# Substitutions in a nanobody directed at the toxin RelE

The target is RelE, the toxin of a bacterial toxin–antitoxin (addiction) module. The site lies mainly on helices, with small contributions from a strand and a loop, and it mixes aromatic, small aliphatic and charged side chains.

Target sequence: MRLRWTTPALRDFEELGDDIARENPAAAARVVTNMFDRTELLAKHPHVGRPGRVPGTRELVVTGTPYIIPYRVCGDVVQILAVLHGSRRWRDSFK

The binder is a nanobody (VHH) of 122 residues.

Starting sequence: EVQLVESGGGLVQPGRSLTLSCAASGFTSETSIMGWYRQAPGKQRELVALILLRLTFYADSVKGRFTISRDNAKNSIYLQMNSLRPEDTALYYCAKVVKSLNNKKLALKHYWGQGTQVTVSS

Here is the predicted structure of the unmutated complex.
């Protein structure tokens, strides 16, 4: 299957990386690498995530981090919808 | 074999610009995490910028002045350095960044180029 990052998800990931890099650039590299590797898993195993809080979505819990990645399977494409901190309020919908 | 060849370094006056280039071979840069690091004499090597797909991340000290980019047709990444300062003087390294292979614990491995020198002096 193909993996596609939505614009909001790219923005979320960039903000996460920038926030970490501000205090610890080496930590940013580690987190970015880990998050990317975890999302690549979805192209091979699109149903590995749990059913999402938003109907029609699934959620990948990034083990060892507080981050959760909502995604949607549409045909042969896995859409990465957001990158959220697990303690933040969830969005009511994704676009 | 992973190979990274940097170019574009030189001696420039403060406030000027340079563009660094890194030609990659032995892997596809488009789907890899790549970046620019720098090492000033007597200092540790530090991250300058990372690129992954269309995502970019910068050290705070260079944000707004430096821009990392990628040309997938040339399998290359670039660092546009504007408003250069004497403290930007360093050996600049291109890197491929990967997760360490032999443990589930998060660690990084870098494949390094040989570096290109940037000297900013009045």
């Amino acid at each position: 299957m193909r993996l596609r990052w939505t614009t909001p998800a790219l923005r979320d990931f960039e903000e996460l990386g920038d926030d970490i890099a501000r205090e610890n650039p080496a930590a940013a590299a580690r987190v970015v690498t880990n998050m990317f590797d975890r999302t690549e898993l979805l192209a091979k195993h699109p149903h590995v995530g749990r059913p999402g809080r938003v109907p029609g979505t699934r959620e990948l819990v990034v083990t060892g981090t507080p981050y959760i990645i909502p995604y949607r399977v549409c045909g042969d494409v896995v859409q990465i919808l957001a990158v959220l901190h697990g303690s933040r309020r969830w969005r009511d919908s994704f676009k | 074999e992973v190979q990274l060849v940097e170019s574009g370094g030189g001696l420039v006056q403060p406030g000027r610009s340079l563009t660094l280039s890194c030609a990659a071979s032995g892997f596809t840069s488009e789907t890899s995490i790549m970046g620019w690091y720098r090492q000033a004499p007597g200092k540790q090597r530090e991250l300058v910028a990372l690129i992954l797909l269309r995502l970019t991340f910068y050290a705070d000290s260079v944000k707004g002045r430096f821009t990392i980019s990628r040309d997938n047709a040339k399998n290359s990444i670039y660092l546009q350095m504007n408003s250069l300062r004497p403290e930007d003087t360093a050996l600049y390294y291109c890197a491929k960044v990967v997760k360490s292979l032999n443990n589930k614990k998060l660690a990084l491995k870098h494949y390094w180029g040989q570096g290109t020198q940037v000297t900013v002096s009045s």

All structures and effects on binding described here are computed predictions, not measurements. Residues are numbered sequentially along each chain, without an antibody numbering scheme. Each design is made from, and compared with, the best one so far, called the working design. Substitutions are always in the binder.

In the starting model, binder I33 of CDR1 and L52, L53, L55 and F57 of CDR2 cover a hydrophobic patch that includes target L10, F13, V32 and F36. Binder L106 and L108 of CDR3 lie along the target helix between A29 and N34. From the framework, binder K63 forms a salt bridge with target D18 but also sits near the like charge of target R22.

## Design 1: I33L and L52G

The predicted effect of I33L with L52G, judged against the starting design, is a reduction in binding. Binder I33 originally contacts target T33 and F36, and binder L52 also meets F36. The variant cannot be placed reliably, so its contacts are unknown. Glycine removes a hydrophobic side chain and may loosen CDR2, although the altered branching at position 33 could also matter. Neither substitution is kept.

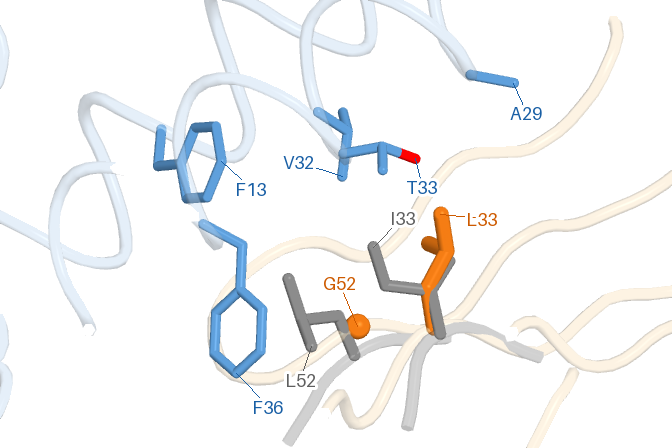
I33L and L52G overlaid on the earlier pose, with old side chains in gray, new ones in orange and target F13, A29, V32, T33 and F36 in blue. In every panel, a dashed line is a polar contact in that particular model; the description keeps to bonds found in a majority of the models.

## Design 2: L55I and L108M

Together, L55I and L108M are predicted to weaken binding. In the working design, binder L55 rests against target L10 and F13, and binder L108 against target A29, R30 and T33. No dependable arrangement emerges for the variant. Both replacements are hydrophobic, which suggests that shape matters at one or both positions. The starting design stays in place.

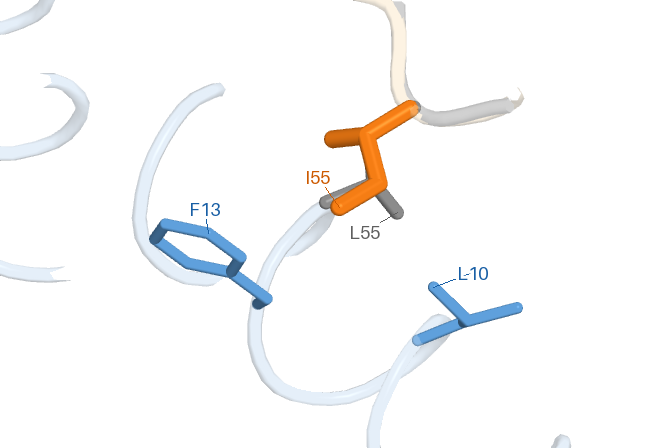
L55I superimposed on the earlier pose beside target L10 and F13.

## Design 3: L50V and L108K

The computed change in binding for L50V with L108K is a decrease. Binder L50 in CDR2 and L108 in CDR3 both touch target A29 beforehand, and the variant's position on the target is uncertain. Valine may fall short of that alanine, while lysine would bring a positive charge close to target R30. Either could account for the result, and both are dropped.

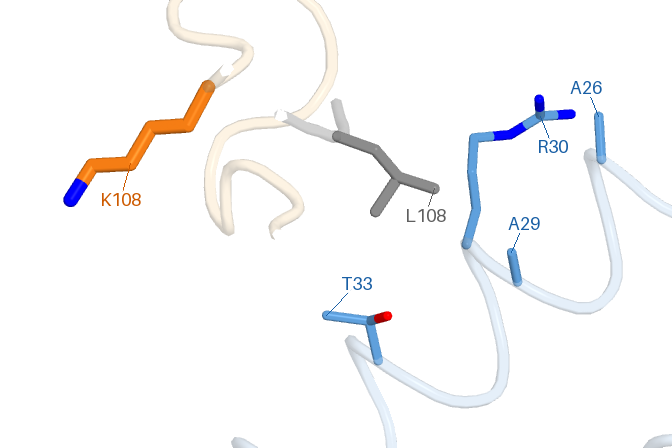
L108K superimposed on the earlier pose, with target A26, A29, R30 and T33.

## Design 4: F57I and K99S

The design carrying F57I and K99S is predicted to be a far better binder. Binder F57 lies against target F13, E14, G17 and V32, whereas the smaller I57 meets target P25 and A28. In CDR3, K99 only grazes target T33, N34 and D37. S99 settles against the last two and hydrogen-bonds to D37 through both its side chain and its backbone.

Neighboring contacts also shift. Binder L52 gains target F13 and V32, and binder L55 exchanges target F13 for G17. Binder K63 loses both its salt bridge to target D18 and its proximity to target R22. The smaller side chains plausibly let the nanobody seat itself differently, although their contributions cannot be separated. This becomes the working design.

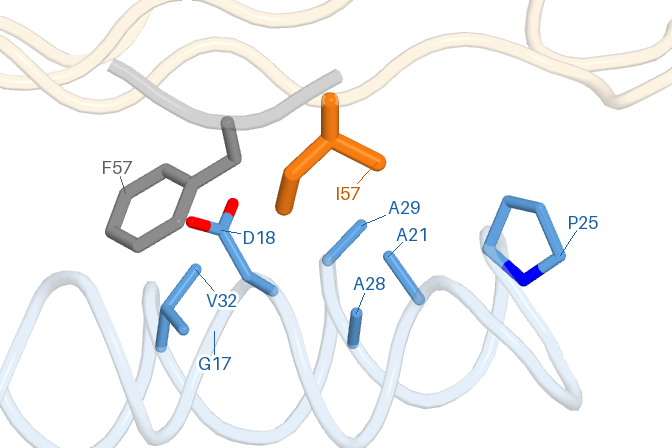
F57I with target G17, D18, A21, P25, A28, A29 and V32.

## Design 5: T56R and I57K

In modelled binding, the T56R and I57K variant falls far below the working design. Before the change, binder T56 in CDR2 only skims target D18, while binder I57 occupies the nonpolar surface at target P25 and A28. The variant yields no trustworthy complex. A lysine on that surface is probably costly, and two added positive charges may also be repelled by target R22. The pair is discarded.

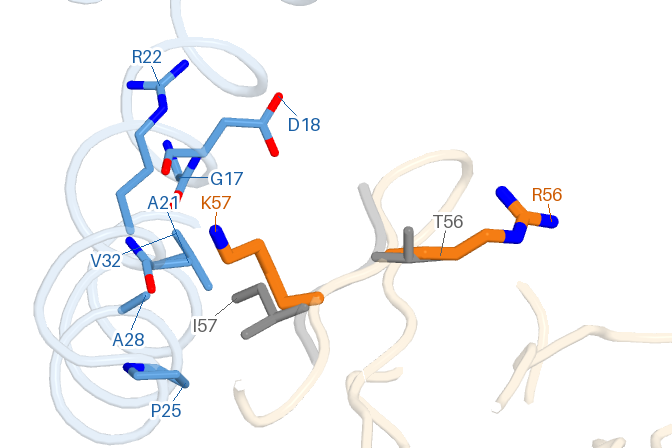
I57K and T56R overlaid on the earlier pose, with target G17, D18, A21, R22, P25, A28 and V32.

## Design 6: V98I and L106M

The expected effect of V98I and L106M, both in CDR3, is neutral. Binder position 98 makes only marginal contact with target T33 and D37 as either residue. Binder L106 contacts target N34, G64 and T65, with a backbone hydrogen bond to N34. M106 instead contacts target V31, N34 and T65 without that bond, and binder N103 no longer rests against target R38. These conservative changes appear to be tolerated, but they are not carried forward.

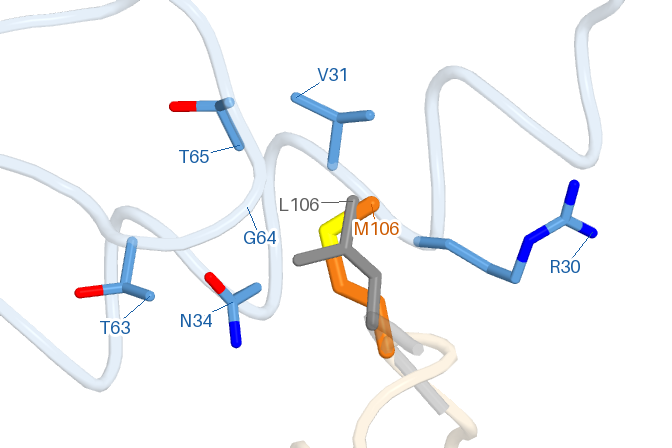
L106M with target R30, V31, N34, T63, G64 and T65.

## Design 7: L55Y and L106H

L55Y and L106H are together predicted to weaken binding. Binder Y55 keeps the leucine's contacts with target E14 and G17 but trades V32 for D18, donating or accepting hydrogen bonds at the G17 and D18 backbone and the D18 side chain. Binder H106 stays against target N34 and G64 and bonds to the G64 backbone, giving up T65 and the bond to N34. Elsewhere, binder I57 gains target A29, and binder N103 loses its packing with target R38.

New hydrogen bonds need not help, because polar groups must shed water to form them. Here they may fail to repay the lost hydrophobic contact. The working design is unchanged.

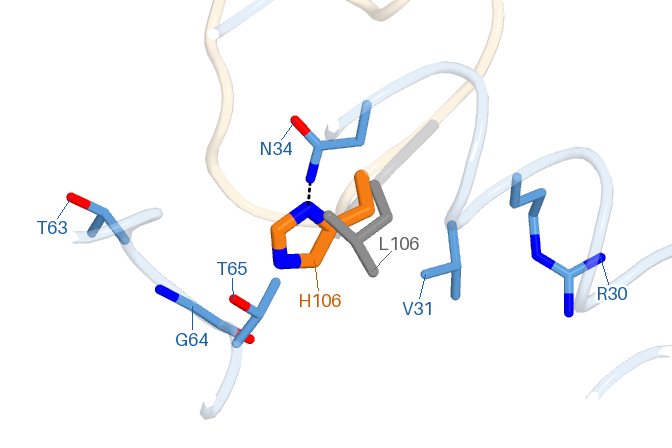
L106H with target R30, V31, N34, T63, G64 and T65.

## Design 8: T31I and V98D

The computed change in binding for T31I with V98D is a large decrease. Before and after, binder position 31 in CDR1 only brushes target F36, and binder position 98 only brushes target T33 and D37. The losses lie elsewhere: binder L52 leaves target V32, binder N103 stops resting on target R38, and binder L106 loses its backbone bond to target N34. Binder L53 does gain target L10.

Aspartate near target D37 may be repelled or may disturb CDR3, but the direct contacts do not establish a cause. Neither substitution is retained.

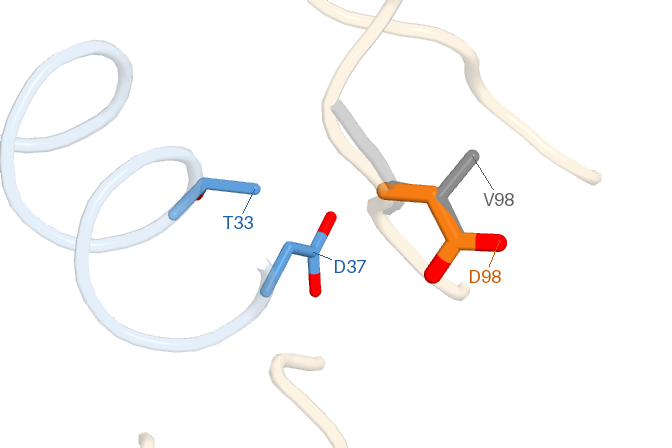
V98D with target T33 and D37.

## Design 9: N103G

N103G is probably a neutral change for predicted binding. Binder N103 in CDR3 touches and hydrogen-bonds to target R38, whereas glycine has no persistent contact. Binder S99 gains target T33, and binder L106 gains target V31 while losing T65 and its backbone bond to N34. The asparagine's interaction therefore seems dispensable, or is offset by these adjustments. The working design keeps N103.

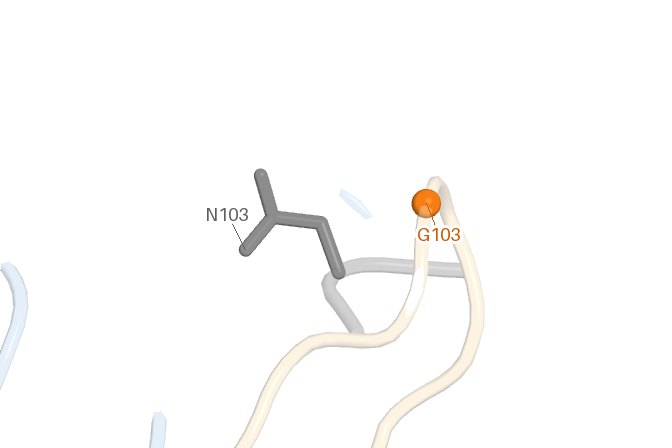
N103G, with the old binder laid onto the new pose and no target residue near enough to be drawn.

## Design 10: L55S

The L55S variant's modelled binding greatly underperforms the working design. Binder L55 spans target E14, G17 and V32, while serine makes only glancing contact with target F13 and E14. The packing of binder N103 with target R38 and the backbone bond from binder L106 to target N34 also disappear.

This single substitution isolates position 55 as important. Target G17 has no side chain, and leucine probably fills the resulting hollow in a way that a short polar residue cannot. L55 stays.

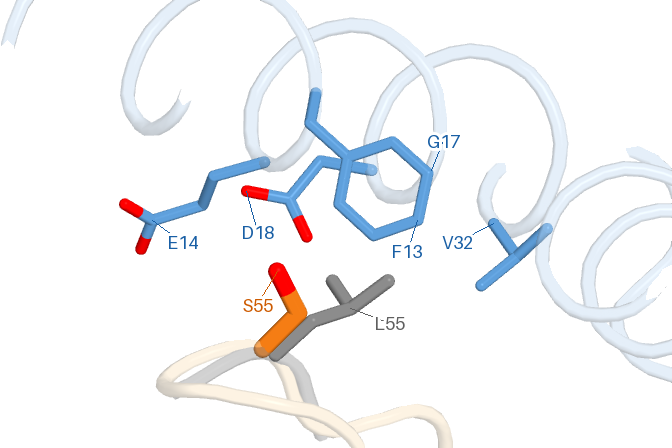
L55S with target F13, E14, G17, D18 and V32.

## Design 11: L52V

The predicted effect of L52V on binding is an improvement. Binder V52 contacts the same target residues as leucine, namely F13, V32 and F36. The gains are nearby, where binder L53 reaches target L10 and binder L55 regains target F13. A shorter side chain that remains hydrophobic may let CDR2 approach the patch more closely. L52V enters the working design.

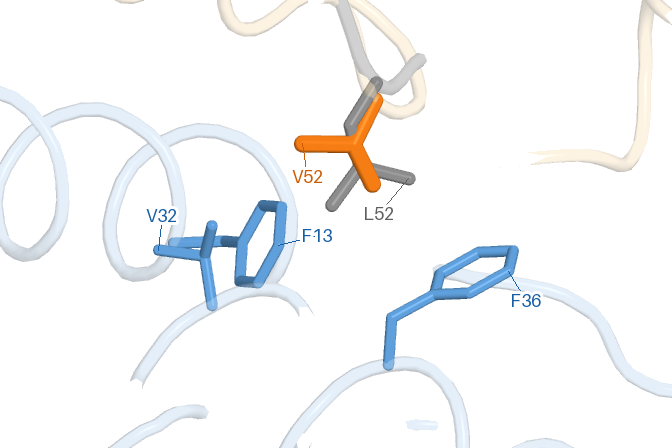
L52V with target F13, V32 and F36.

## Design 12: V52Y and A59M

V52Y with A59M is predicted to weaken binding sharply. Binder V52 sits among target F13, V32 and F36, while binder A59 in CDR2 scarcely reaches target P25. The variant has no reliable placement. Tyrosine is plausibly too bulky for a position where valine is favored over leucine, although methionine may contribute. Both are set aside.

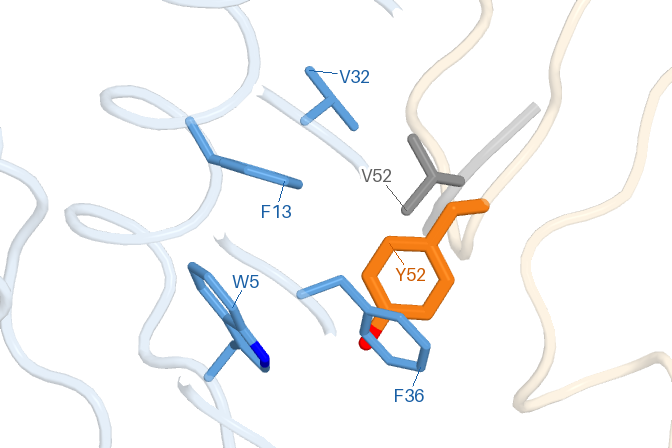
V52Y with target W5, F13, V32 and F36.

## Design 13: T31S and N103G

The computed change in binding for T31S with N103G is essentially none. Binder T31 lightly touches target F36, and S31 is similarly peripheral beside target F36 and E40. Binder N103 already lacks a stable contact in this working design, and glycine makes none either. Binder S99 picks up target T33 without evident benefit. Both substituted positions appear to contribute little, and the working design stands.

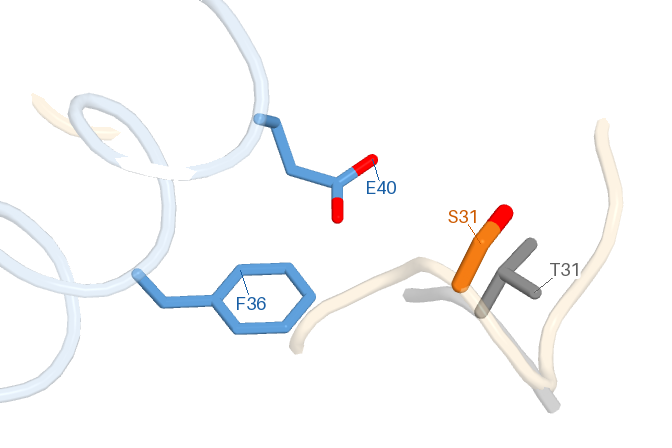
T31S with target F36 and E40.

## Design 14: R54N and L55R

The design with R54N and L55R is expected to be a far worse binder. Binder R54 in CDR2 forms a salt bridge with target E14, and binder L55 covers target F13, E14, G17 and V32. The variant's contacts cannot be assigned with confidence. Asparagine cannot form the salt bridge, and arginine at position 55 puts a charge where leucine seems to serve as hydrophobic filler. Neither is adopted.

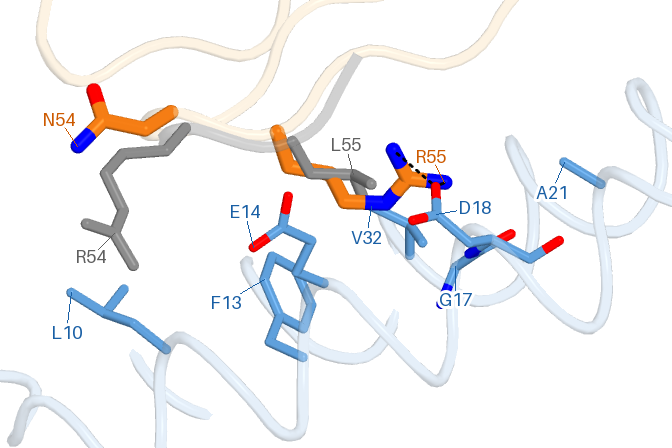
L55R and R54N with target L10, F13, E14, G17, D18, A21 and V32.

## Design 15: I33V and S100D

In predicted binding, the I33V and S100D variant outperforms the working design. Binder V33 preserves the isoleucine's contacts with target T33 and F36, and binder position 100 in CDR3 has no lasting contact as either residue. Its neighbors do gain: S99 meets target T33, and L101 lies against target R38 and bonds to it through the backbone. Valine may allow a closer approach, or aspartate may reshape the loop, and the contacts do not distinguish these possibilities. Both are carried forward.

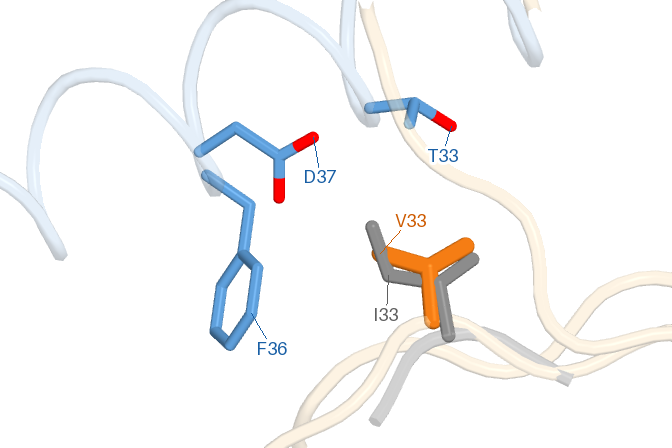
I33V with target T33, F36 and D37.

## Design 16: V33W and Y58R

The modelled effect of V33W with Y58R is a large reduction in binding. Binder W33 keeps target T33 and F36, adds F13 and V32, and hydrogen-bonds to D37. Binder position 58 in CDR2 shifts from a faint contact with target P25 to one with A21. Binder L55 gains target L10 and F36, and binder L106 gains a backbone bond to target N34.

However, binder V52 loses target F13, and binder L53 loses target W5 and L10. Tryptophan may win its contacts by displacing CDR2, although an effect of R58 cannot be excluded. The pair is not kept.

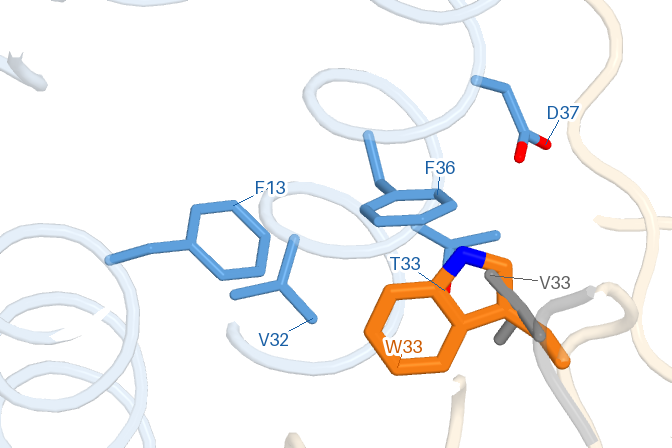
V33W with target F13, V32, T33, F36 and D37.

## I33V, L52V, F57I, K99S and S100D combined

Design 15 is the best of the series. It carries these five substitutions, is predicted to bind far better than the starting design, and has a confidently modelled interface.

Final sequence: EVQLVESGGGLVQPGRSLTLSCAASGFTSETSVMGWYRQAPGKQRELVALIVLRLTIYADSVKGRFTISRDNAKNSIYLQMNSLRPEDTALYYCAKVVSDLNNKKLALKHYWGQGTQVTVSS

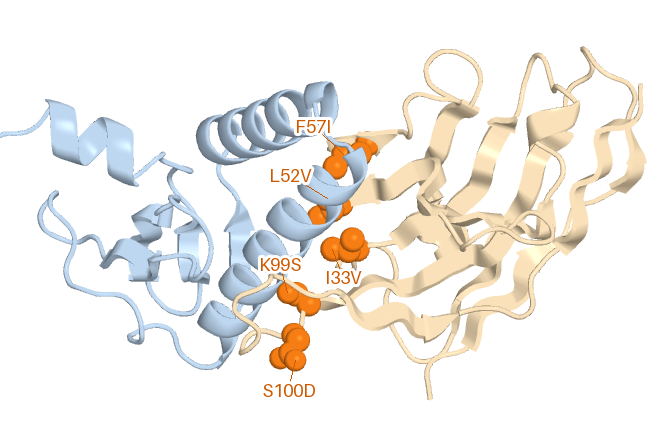
The whole final complex, with the target in pale blue, the binder in pale orange and side chains that differ from the start as orange spheres.

The predictions favor aliphatic side chains of moderate size over the target's hydrophobic face. Binder V33, V52 and L53 gather around target F36, with L53 extending to target W5, L10 and F13. Binder L55 covers target F13, G17 and V32, and binder I57 covers target A21, P25, A28 and V32. Single substitutions support valine at position 52 and leucine at position 55, while the other preferences rest on paired changes or contacts alone.

Around that core, the favored design pairs binder R54 with target E14, a small hydrogen-bonding S99 with target N34 and D37, and the L101 backbone with target R38. Binder L106 and L108 add nonpolar contact at the target's G64–T65 loop and at R30 and T33, respectively. Binder positions 31 and 103 tolerate smaller residues.

The predictions disfavor designs with bulky aromatics at binder position 33 or 52, glycine at 52, polar or charged residues at 55, lysine at 57 or 108, or aspartate at 98. Added contacts and hydrogen bonds do not by themselves improve predicted binding, which appears to depend more on keeping CDR2 closely seated on the hydrophobic patch.